A nanobody against ribosomal RNA large subunit methyltransferase H

The target is ribosomal RNA large subunit methyltransferase H from Gammaproteobacteria, and the binder is a nanobody.

Target sequence: MDNTVKIDIITIGDKLPNWANEAVFDYQKRFHSMADFSLSIKAIAPKKRTKTANISNIVAAESAALIAAIPNHYHAIALDVAGQQMSSEALATQLDNYHSQGDNLAILIGGPDGFDDTVRQRVDGRWSVSRLTLPHPLVRVLIVETLYRSVSILHQHPYHRASTMR

Starting nanobody, the first parent: QVQLVESGGGSAQPGGSLRLSCAVSGSNFTLLSVGWFRQAPGKQRELVARIIKISRKTNYADSVKGRFTISRDNGWNTVYLQSNSLKPEDSAVYYCNVQSISIRTGELQDYWGQGTQVTVSS

Predicted structure:
Amino acid sequence: MDNTVKIDIITIGDKLPNWANEAVFDYQKRFHSMADFSLSIKAIAPKKRTKTANISNIVAAESAALIAAIPNHYHAIALDVAGQQMSSEALATQLDNYHSQGDNLAILIGGPDGFDDTVRQRVDGRWSVSRLTLPHPLVRVLIVETLYRSVSILHQHPYHRASTMR
Amino acid sequence: QVQLVESGGGSAQPGGSLRLSCAVSGSNFTLLSVGWFRQAPGKQRELVARIIKISRKTNYADSVKGRFTISRDNGWNTVYLQSNSLKPEDSAVYYCNVQSISIRTGELQDYWGQGTQVTVSS
Repeated sequence: MDNTVKIDIITIGDKLPNWANEAVFDYQKRFHSMADFSLSIKAIAPKKRTKTANISNIVAAESAALIAAIPNHYHAIALDVAGQQMSSEALATQLDNYHSQGDNLAILIGGPDGFDDTVRQRVDGRWSVSRLTLPHPLVRVLIVETLYRSVSILHQHPYHRASTMR
Repeated sequence: QVQLVESGGGSAQPGGSLRLSCAVSGSNFTLLSVGWFRQAPGKQRELVARIIKISRKTNYADSVKGRFTISRDNGWNTVYLQSNSLKPEDSAVYYCNVQSISIRTGELQDYWGQGTQVTVSS
């Protein structure tokens, strides 16, 4: 009955600078003004980096935490530089498919050193936001903006620059 | 690709009704919205009604509000414009429009039908 697609961003990184928190909050509010989609963010504290030799253990623990946070019966996608690059329009098509099927989506974002193969094996797909190397706070802002733009395409909201024939 | 075929145009008396249909077919696209536009001689094409696929929200030109109703079947294979209380100023060629995303290219695309004439006698 309710065709609301729940989108959970599950991320390592629980502290952002004020400019990023404000941007994420603004887009999240705009996102919820549109019917049919909801967005929540679950941030997990990163493991302390004490030695370079222990990085693989840290990544494994962070990866396990990401996987454990995936709600039951959600499609899971990991953000990965090697993943599929998607335009806002292609993402809109994927969101339309989830809506038609009554599916929910979890988007996993790794910590500073990424995630391990357990995440890659667990998820149903991998997306790349950009080929650019970006700081973690900007990635958080970018994914929220991209989701909002894609939902705006589906709703034909003026935020995106859709072609409208007259 | 998307193909649009309008039907249901014709002549009407003032106060009469016509039901326009737009058959939407094709593959490899994500439907965003369907609209009806019209163009009278010497005038610019104007939006009459639009329905957004995901939200089912409708939008109407002020000149037709309360008289015209856009609707569709469950599968979005046919979109209708029920045009009641017709006036001579409603005389125009009516066009069906589809906004879509191409699944193959990911690009936004607009499609237009050939148009169907509506003539309301004065």

Residues are numbered sequentially along each chain. Nothing here is measured: the structures come from a structure prediction model, and the effect of each sequence change is inferred from how that model rates the interface.

Judged against the parent, a candidate with arginine in place of Lys53 in CDR2 and asparagine in place of Gln99 in CDR3 is predicted to confer diminished binding to the target. The parent stays as it is. Lys53 forms a salt bridge with the target's Asp96, and Arg53 keeps it, as its positive charge would suggest. Residue 99 makes only slight contact with the target's Gln156 in either form. Nearby, the binder's Ile54 no longer packs against the target's Asp36. These small differences do not really explain the loss, and neither mutation can be blamed alone.

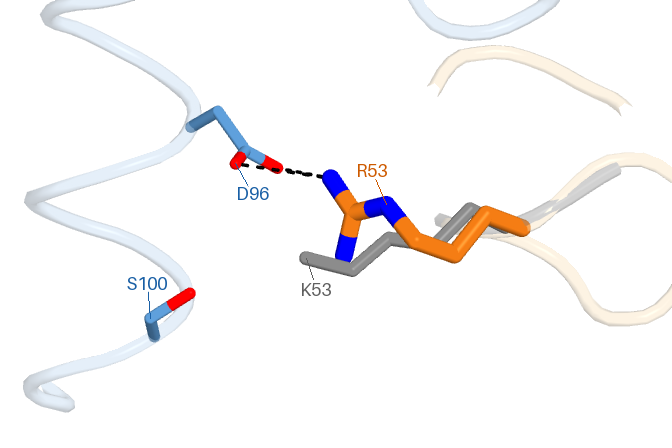
Arginine in place of Lys53 beside the target's Asp96 and Ser100, with the old side chain gray, the new one orange and the target's residues blue. These views use one predicted model apiece and draw its polar contacts as dashes; the text follows the consensus of the predictions, so the two can differ.

What lysine in place of Arg50 and glycine in place of Arg56, both in CDR2, do to binding is strengthen it, according to the prediction. This candidate becomes the new parent. Arg50 only grazes the target's Gln156, whereas Lys50 hydrogen-bonds to it. Both side chains are positively charged, so the new hydrogen bond, rather than charge, is the likelier source of the gain. Residue 56 has no steady contact with the target before or after, so any share it has in the result cannot be read from the interface.

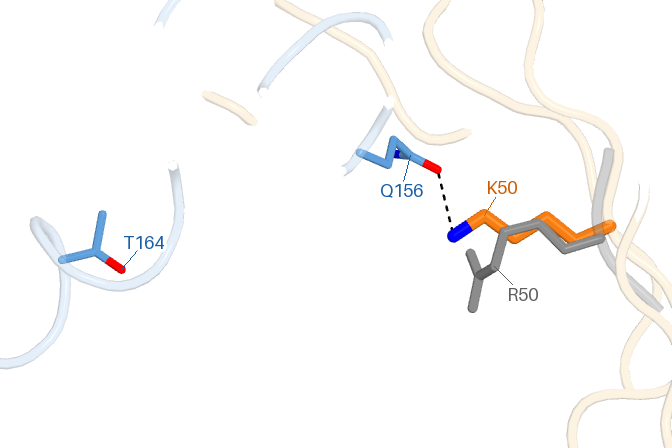
Lysine in place of Arg50 near the target's Gln156 and Thr164.

The predicted outcome of arginine in place of Leu32 in CDR1 and threonine in place of Ile54 in CDR2, for engagement of the target, is a large loss. The parent is retained. Leu32 packs against the target's Ile153 and Leu154. Ile54 sits among the target's Asp36, Phe37, His99, Leu154 and His155. The model does not place this variant reliably, so its new contacts are unknown. A plausible reason is that both mutations put polar or charged groups where greasy side chains had met a partly greasy surface.

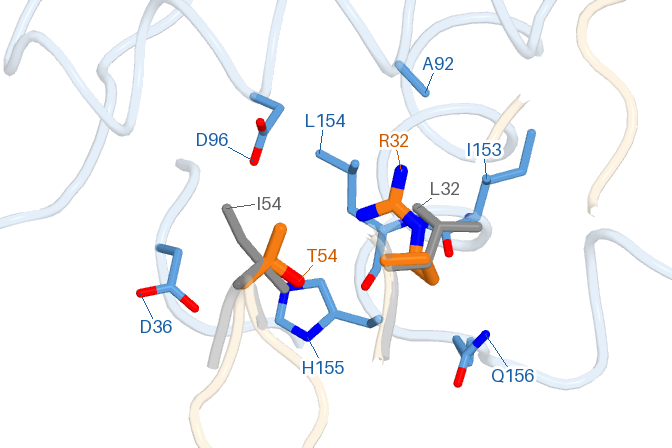
Arginine in place of Leu32 and threonine in place of Ile54, laid onto the parent's pose, with target residues including Asp36, Ile153, Leu154 and His155.

The variant with asparagine in place of Gln99 and asparagine in place of Gly106, both in CDR3, is thought to leave this binder better able to bind the target, and it replaces the parent. In the parent, Gln99 hydrogen-bonds to the target's Gln156, and the shorter Asn99 preserves that bond. Gly106, with no side chain to offer, hardly meets the target's Glu89, while Asn106 packs against the target's Ala90. That added contact may account for the gain, although the pair is not separated. Asn99 also appeared beside Arg53 in the first candidate, which fared worse, so its effect may depend on its company.

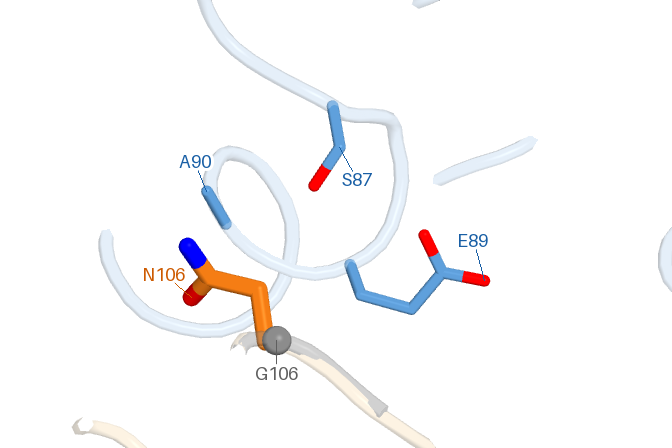
Asparagine in place of Gly106 near the target's Ser87, Glu89 and Ala90.

As a result of tyrosine in place of Thr30 in CDR1 and serine in place of Ile101 in CDR3, affinity toward the target is predicted to be lost, and by a wide margin. The parent stands. Thr30 hydrogen-bonds to the target's Thr93 and packs against Thr93 and Asp96; Ile101 rests against the target's Glu89. No trustworthy placement of the variant emerges to show what replaces these contacts. Tyrosine is much bulkier than threonine, and serine gives up most of isoleucine's greasy surface, so either change could plausibly disturb the fit.

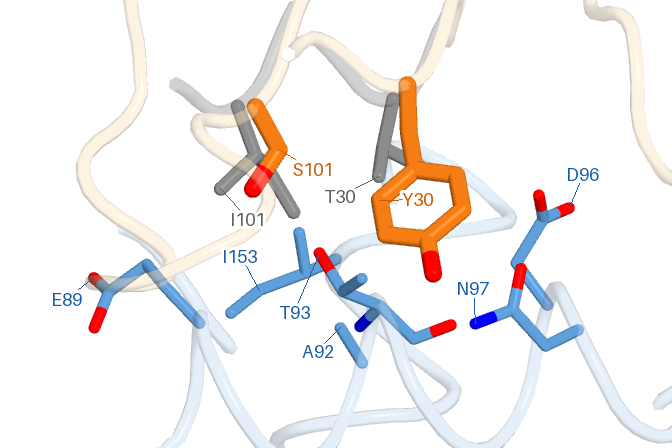
Tyrosine in place of Thr30 and serine in place of Ile101, laid onto the parent's pose, with target residues including Glu89, Thr93 and Asp96.

Introduce tyrosine in place of Ser33 in CDR1 and serine in place of Asn99 in CDR3, and what you get, in the model's estimate, is a steep decline in binding. The parent is unchanged. Ser33 and Asn99 each hydrogen-bond to the target's Gln156, so this candidate alters two residues that share one partner. The variant's own interface is too uncertain to read. Serine at position 99 is still polar, though shorter; the large tyrosine ring at position 33 is perhaps the more disruptive change, but the pair leaves this open.

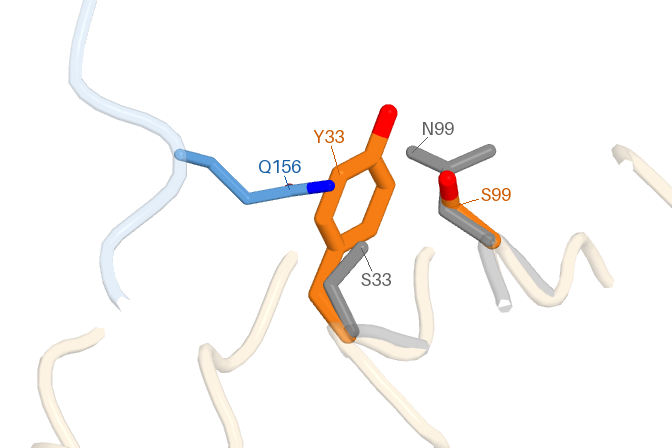
Tyrosine in place of Ser33 and serine in place of Asn99, laid onto the parent's pose, with the target's Gln156.

Judged against the parent, leucine in place of Ser55 in CDR2 and leucine in place of Ile103 in CDR3 are expected to confer diminished binding to the target. The parent carries on. Ser55 only skims the target's Asp36 and His155, whereas Leu55 packs against His155. Residue 103 lies at the margin of the target's Thr93 either way. The binder's Ser33 and Lys50 also settle against the target's Gln156, while its Ile54 loses Asp36. On balance contact grows, so the contacts do not explain the decline.

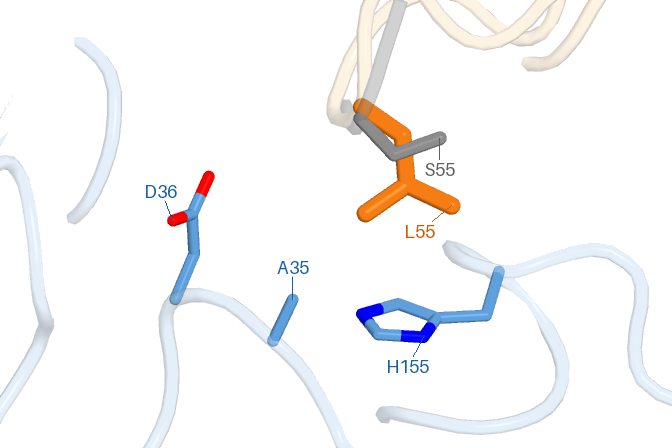
Leucine in place of Ser55 near the target's Ala35, Asp36 and His155.

What leucine in place of Ile54 in CDR2 and aspartate in place of Asn99 in CDR3 do to binding is weaken it severely, the model suggests. Neither mutation is kept. Ile54 packs against the target's Asp36, Phe37, His99, Leu154 and His155, and Asn99 hydrogen-bonds to its Gln156. The variant's contacts cannot be stated with confidence. Leucine is as greasy as isoleucine and the same size, so if it contributes to the loss, the difference in branching is a likelier cause than polarity. Aspartate also brings a negative charge, and the two effects remain entangled.

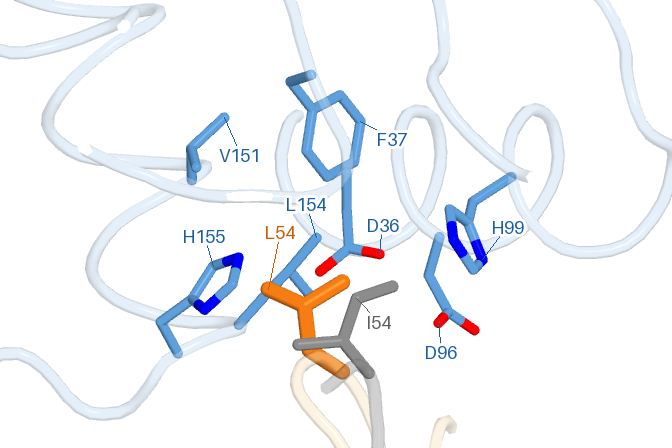
Leucine in place of Ile54, laid onto the parent's pose, with target residues including Asp36, Phe37, His99 and His155.

The predicted outcome of glycine in place of Thr30 in CDR1 and tyrosine in place of Asn106 in CDR3, for engagement of the target, is a heavy loss. The parent remains. Thr30 supplies a hydrogen bond to the target's Thr93 and contact with Asp96, while Asn106 packs against the target's Ala90. The model offers no dependable view of the altered interface. Glycine has no side chain with which to replace threonine's contacts, a likely part of the loss; tyrosine's much greater bulk at position 106 may add to it.

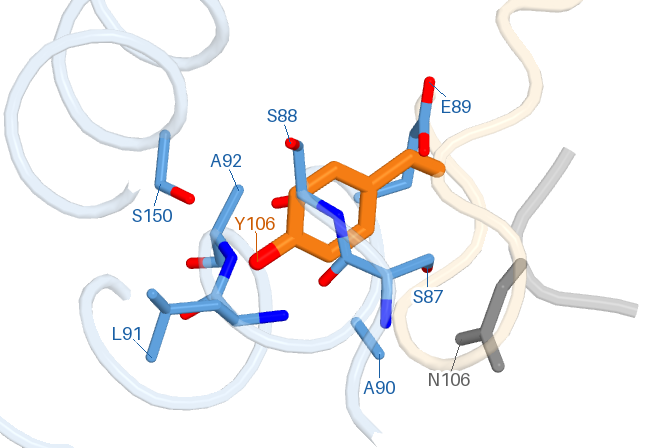
Tyrosine in place of Asn106, laid onto the parent's pose, with target residues including Ser87, Glu89 and Ala90.

The variant with aspartate in place of Thr30 and threonine in place of Ser33, both in CDR1, is thought to leave this binder far less able to bind the target. The parent is kept. Thr30 touches the target's Asp96 as well as hydrogen-bonding to Thr93, and Ser33 hydrogen-bonds to the target's Gln156. How the variant would sit is unclear. Aspartate places a negative charge near the negatively charged Asp96, so repulsion is a reasonable suspicion. Threonine retains serine's hydroxyl and adds only a methyl group, and its part in the result is not known.

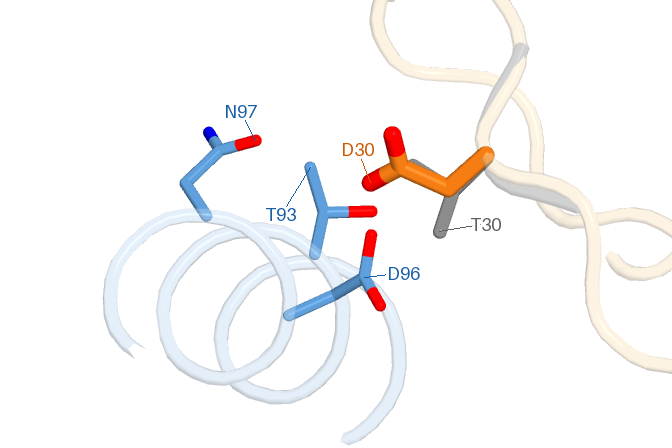
Aspartate in place of Thr30, laid onto the parent's pose, with the target's Thr93, Asp96 and Asn97.

As a result of phenylalanine in place of Ile54 and tyrosine in place of Ser55, neighbors in CDR2, affinity toward the target is predicted to be lost to a large degree. The parent holds its place. Here the new contacts can be seen, and they look generous. Phe54 keeps all of Ile54's partners and adds the target's Asp96. Tyr55 hydrogen-bonds to the backbone of the target's Ala35 and packs against Ala35 and His155, where Ser55 had only slight contact. The contact list therefore does not explain the loss; strain from two adjacent bulky rings is possible but not shown.

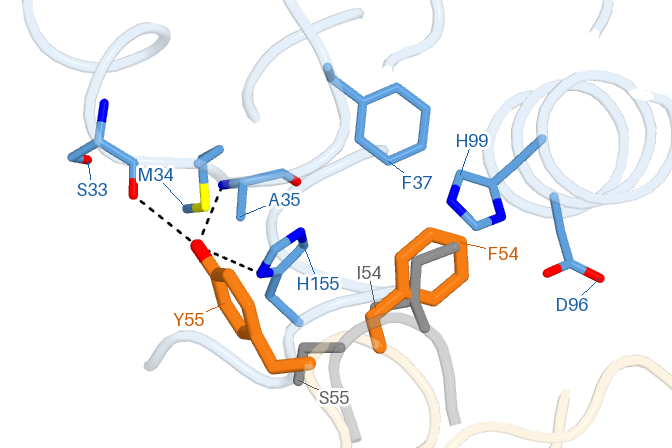
Phenylalanine in place of Ile54 and tyrosine in place of Ser55, with target residues including Ala35, Phe37, Asp96 and His155.

Introduce aspartate in place of Ile52 and arginine in place of Ser55, both in CDR2, and what you get is a predicted sharp decline in binding. The parent goes forward unaltered. Ile52 packs against the target's His155, and Ser55 brushes the same histidine and Asp36. The variant's arrangement is not resolved with any confidence. Both mutations bring charge to a spot served by a greasy residue and a small neutral one, and aspartate in particular cannot supply isoleucine's greasy surface, a probable handicap.

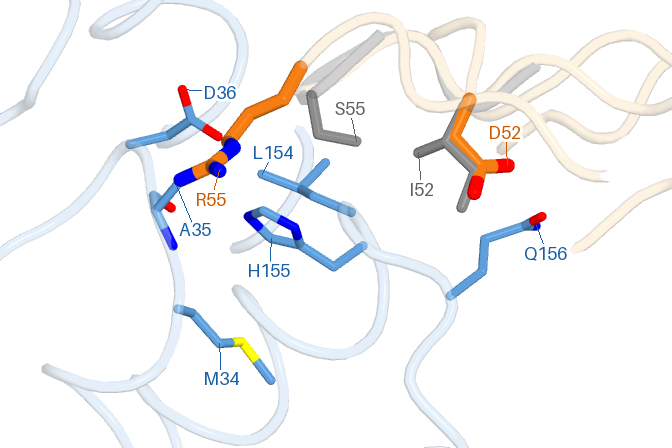
Aspartate in place of Ile52 and arginine in place of Ser55, laid onto the parent's pose, with target residues including Ala35, Asp36 and His155.

Judged against the parent, proline in place of Ser55 in CDR2 and asparagine in place of Ser102 in CDR3 are predicted to confer improved binding to the target. This candidate is the new parent. Pro55 packs against the target's Ala35, Asp36 and His155, two of which Ser55 had only skimmed. Ile54 shifts in response: it gives up Asp36, Leu154 and His155, gains Asp96, and keeps Phe37 and His99. Residue 102 has no steady contact in either form. Proline's compact, rigid, nonpolar ring may suit this spot, though the pair leaves the credit shared.

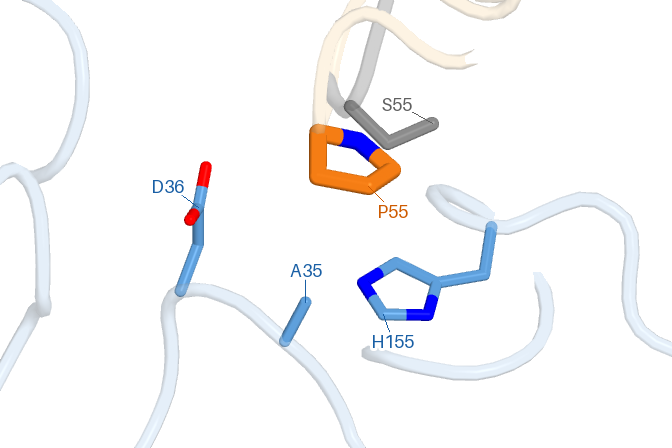
Proline in place of Ser55 near the target's Ala35, Asp36 and His155.

What isoleucine in place of Thr30 in CDR1 and phenylalanine in place of Ile101 in CDR3 do to binding is weaken it greatly, by the model's reckoning. The parent is not displaced. Thr30 hydrogen-bonds to the target's Thr93 and packs against Asp96, and Ile101 lies against the target's Glu89. The variant's contacts are not reliably defined. Isoleucine is close to threonine in shape, but its side chain cannot hydrogen-bond, which probably costs the link to Thr93. Phenylalanine stays greasy but is larger, and its effect cannot be separated.

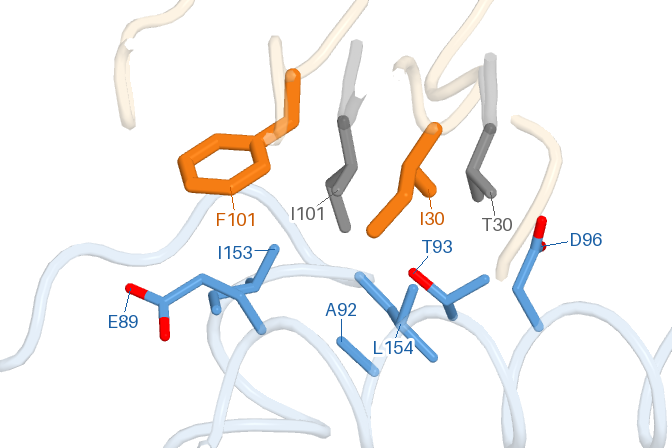
Isoleucine in place of Thr30 and phenylalanine in place of Ile101, with target residues including Glu89, Thr93 and Asp96.

The predicted outcome of tyrosine in place of Ile52 in CDR2 and alanine in place of Leu108 in CDR3, for engagement of the target, is a substantial loss. The parent continues. Ile52 packs against the target's His155 and Leu108 against its Glu89. What the variant does instead is not dependably modelled. One mutation adds bulk and the other removes it: tyrosine may be too large for isoleucine's place, and alanine too short to maintain leucine's contact.

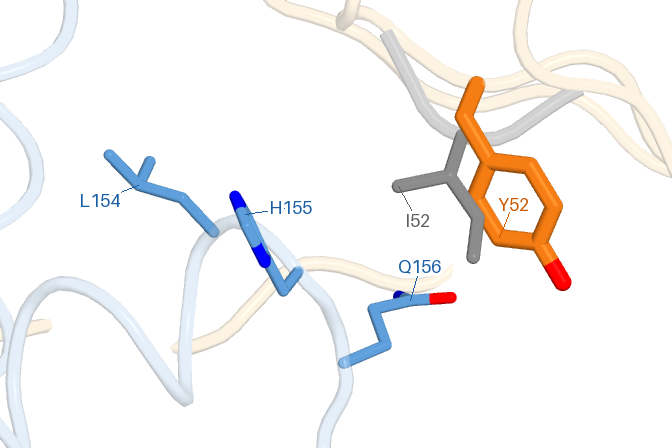
Tyrosine in place of Ile52, laid onto the parent's pose, with the target's Leu154, His155 and Gln156.

The variant with arginine in place of Lys50 in CDR2 and leucine in place of Ile101 in CDR3 is thought to leave this binder much less able to bind the target. The parent is preserved. Lys50 hydrogen-bonds to the target's Gln156, but Arg50 merely grazes it. Leu101 keeps Glu89 and adds the target's Ile153. Around them, Asn106 picks up Glu89 while Leu108 lets it go. The missing hydrogen bond at position 50 is a likely contributor, in keeping with the earlier gain when lysine replaced arginine there, though Leu101 may also contribute.

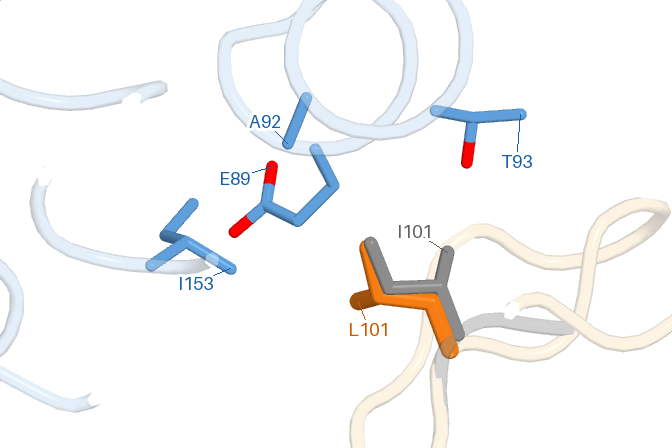
Leucine in place of Ile101, with the target's Glu89, Ala92, Thr93 and Ile153.

As a result of glycine in place of Ser33 in CDR1 and tyrosine in place of Leu108 in CDR3, affinity toward the target is predicted to be lost. The parent stays. Leu108 meets only Glu89, whereas Tyr108 spreads over the target's Glu89, Ile153, His160 and Ala162, and the binder's own Phe37 reaches the target's Met165 and Arg166. Against this, Ser33's hydrogen bond to the target's Gln156 disappears, leaving Gly33 with faint contact there and at Met165, and Lys50 loses its bond to Gln156 too. Losing both polar links may outweigh the wider greasy contact.

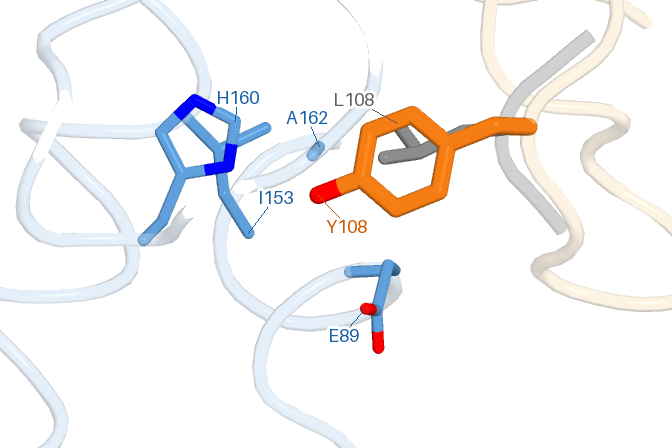
Tyrosine in place of Leu108, with the target's Glu89, Ile153, His160 and Ala162.

Introduce leucine in place of Ile52 in CDR2 and aspartate in place of Asn106 in CDR3, and what you get is a marked decline in binding, as computed. The parent is left as it was. Ile52 packs against the target's His155, and Asn106 against its Ala90. The variant's pose is too doubtful to interpret. Leucine matches isoleucine in size and greasiness, differing only in shape. Aspartate introduces a negative charge close to the target's Glu89, so repulsion may be involved.

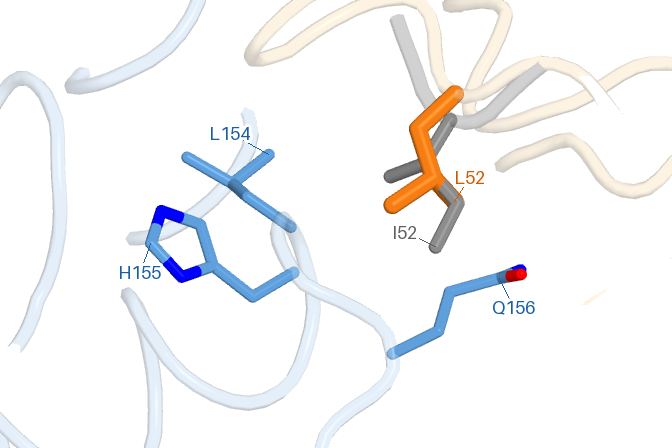
Leucine in place of Ile52, laid onto the parent's pose, with the target's Leu154, His155 and Gln156.

The best design overall is the candidate that introduced Pro55 and Asn102. Relative to the starting nanobody it carries Lys50, Pro55, Gly56, Asn99, Asn102 and Asn106, and it is predicted to bind far better.

Sequence of the best design: QVQLVESGGGSAQPGGSLRLSCAVSGSNFTLLSVGWFRQAPGKQRELVAKIIKIPGKTNYADSVKGRFTISRDNGWNTVYLQSNSLKPEDSAVYYCNVNSINIRTNELQDYWGQGTQVTVSS

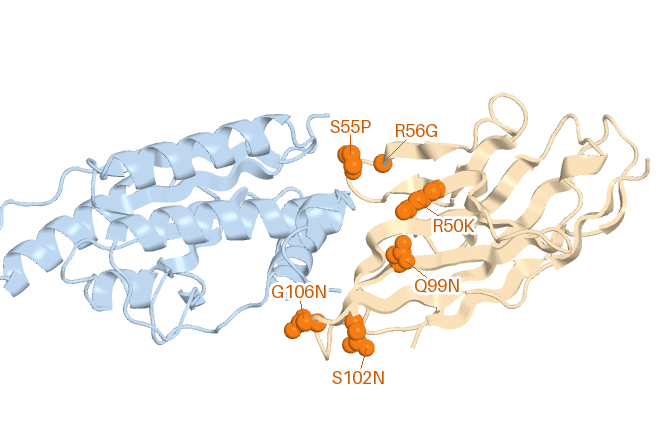
The whole complex, with the target pale blue, the binder pale orange, and the side chains that differ from the starting nanobody shown as orange spheres.

The predictions favor a binder that meets this target with small polar groups at some positions and well-shaped greasy ones at others. Around the target's Gln156, they favor Ser33, Lys50 and Asn99, each hydrogen-bonding to it; arginine at position 50 loses that bond. Near Thr93 and Asp96, they favor threonine at position 30, small and able to hydrogen-bond, and a positive charge at position 53. Tyrosine, glycine, aspartate and isoleucine at position 30 all appear in much weaker candidates, though always with a second mutation.

Greasy side chains carry much of the rest. Leu32 meets Ile153 and Leu154, Ile52 meets His155, and Ile54 lies along Phe37, Asp96 and His99. Even leucine fares badly in the pairs that place it at 52 or 54, so shape seems to matter as well as greasiness. At position 55, compact proline is favored over leucine, tyrosine or arginine. Ile101 and Leu108 lie beside Glu89, and no replacement tried at either accompanies a gain. Asn106 adds contact with Ala90, where tyrosine and aspartate both accompany large losses.

What to avoid, on these predictions, is negative charge near Asp96 or Glu89, polar groups in place of the greasy residues, and bulk added merely to gain contact. Because every candidate changes two residues at once, these remain leads for single-mutation tests, not settled rules.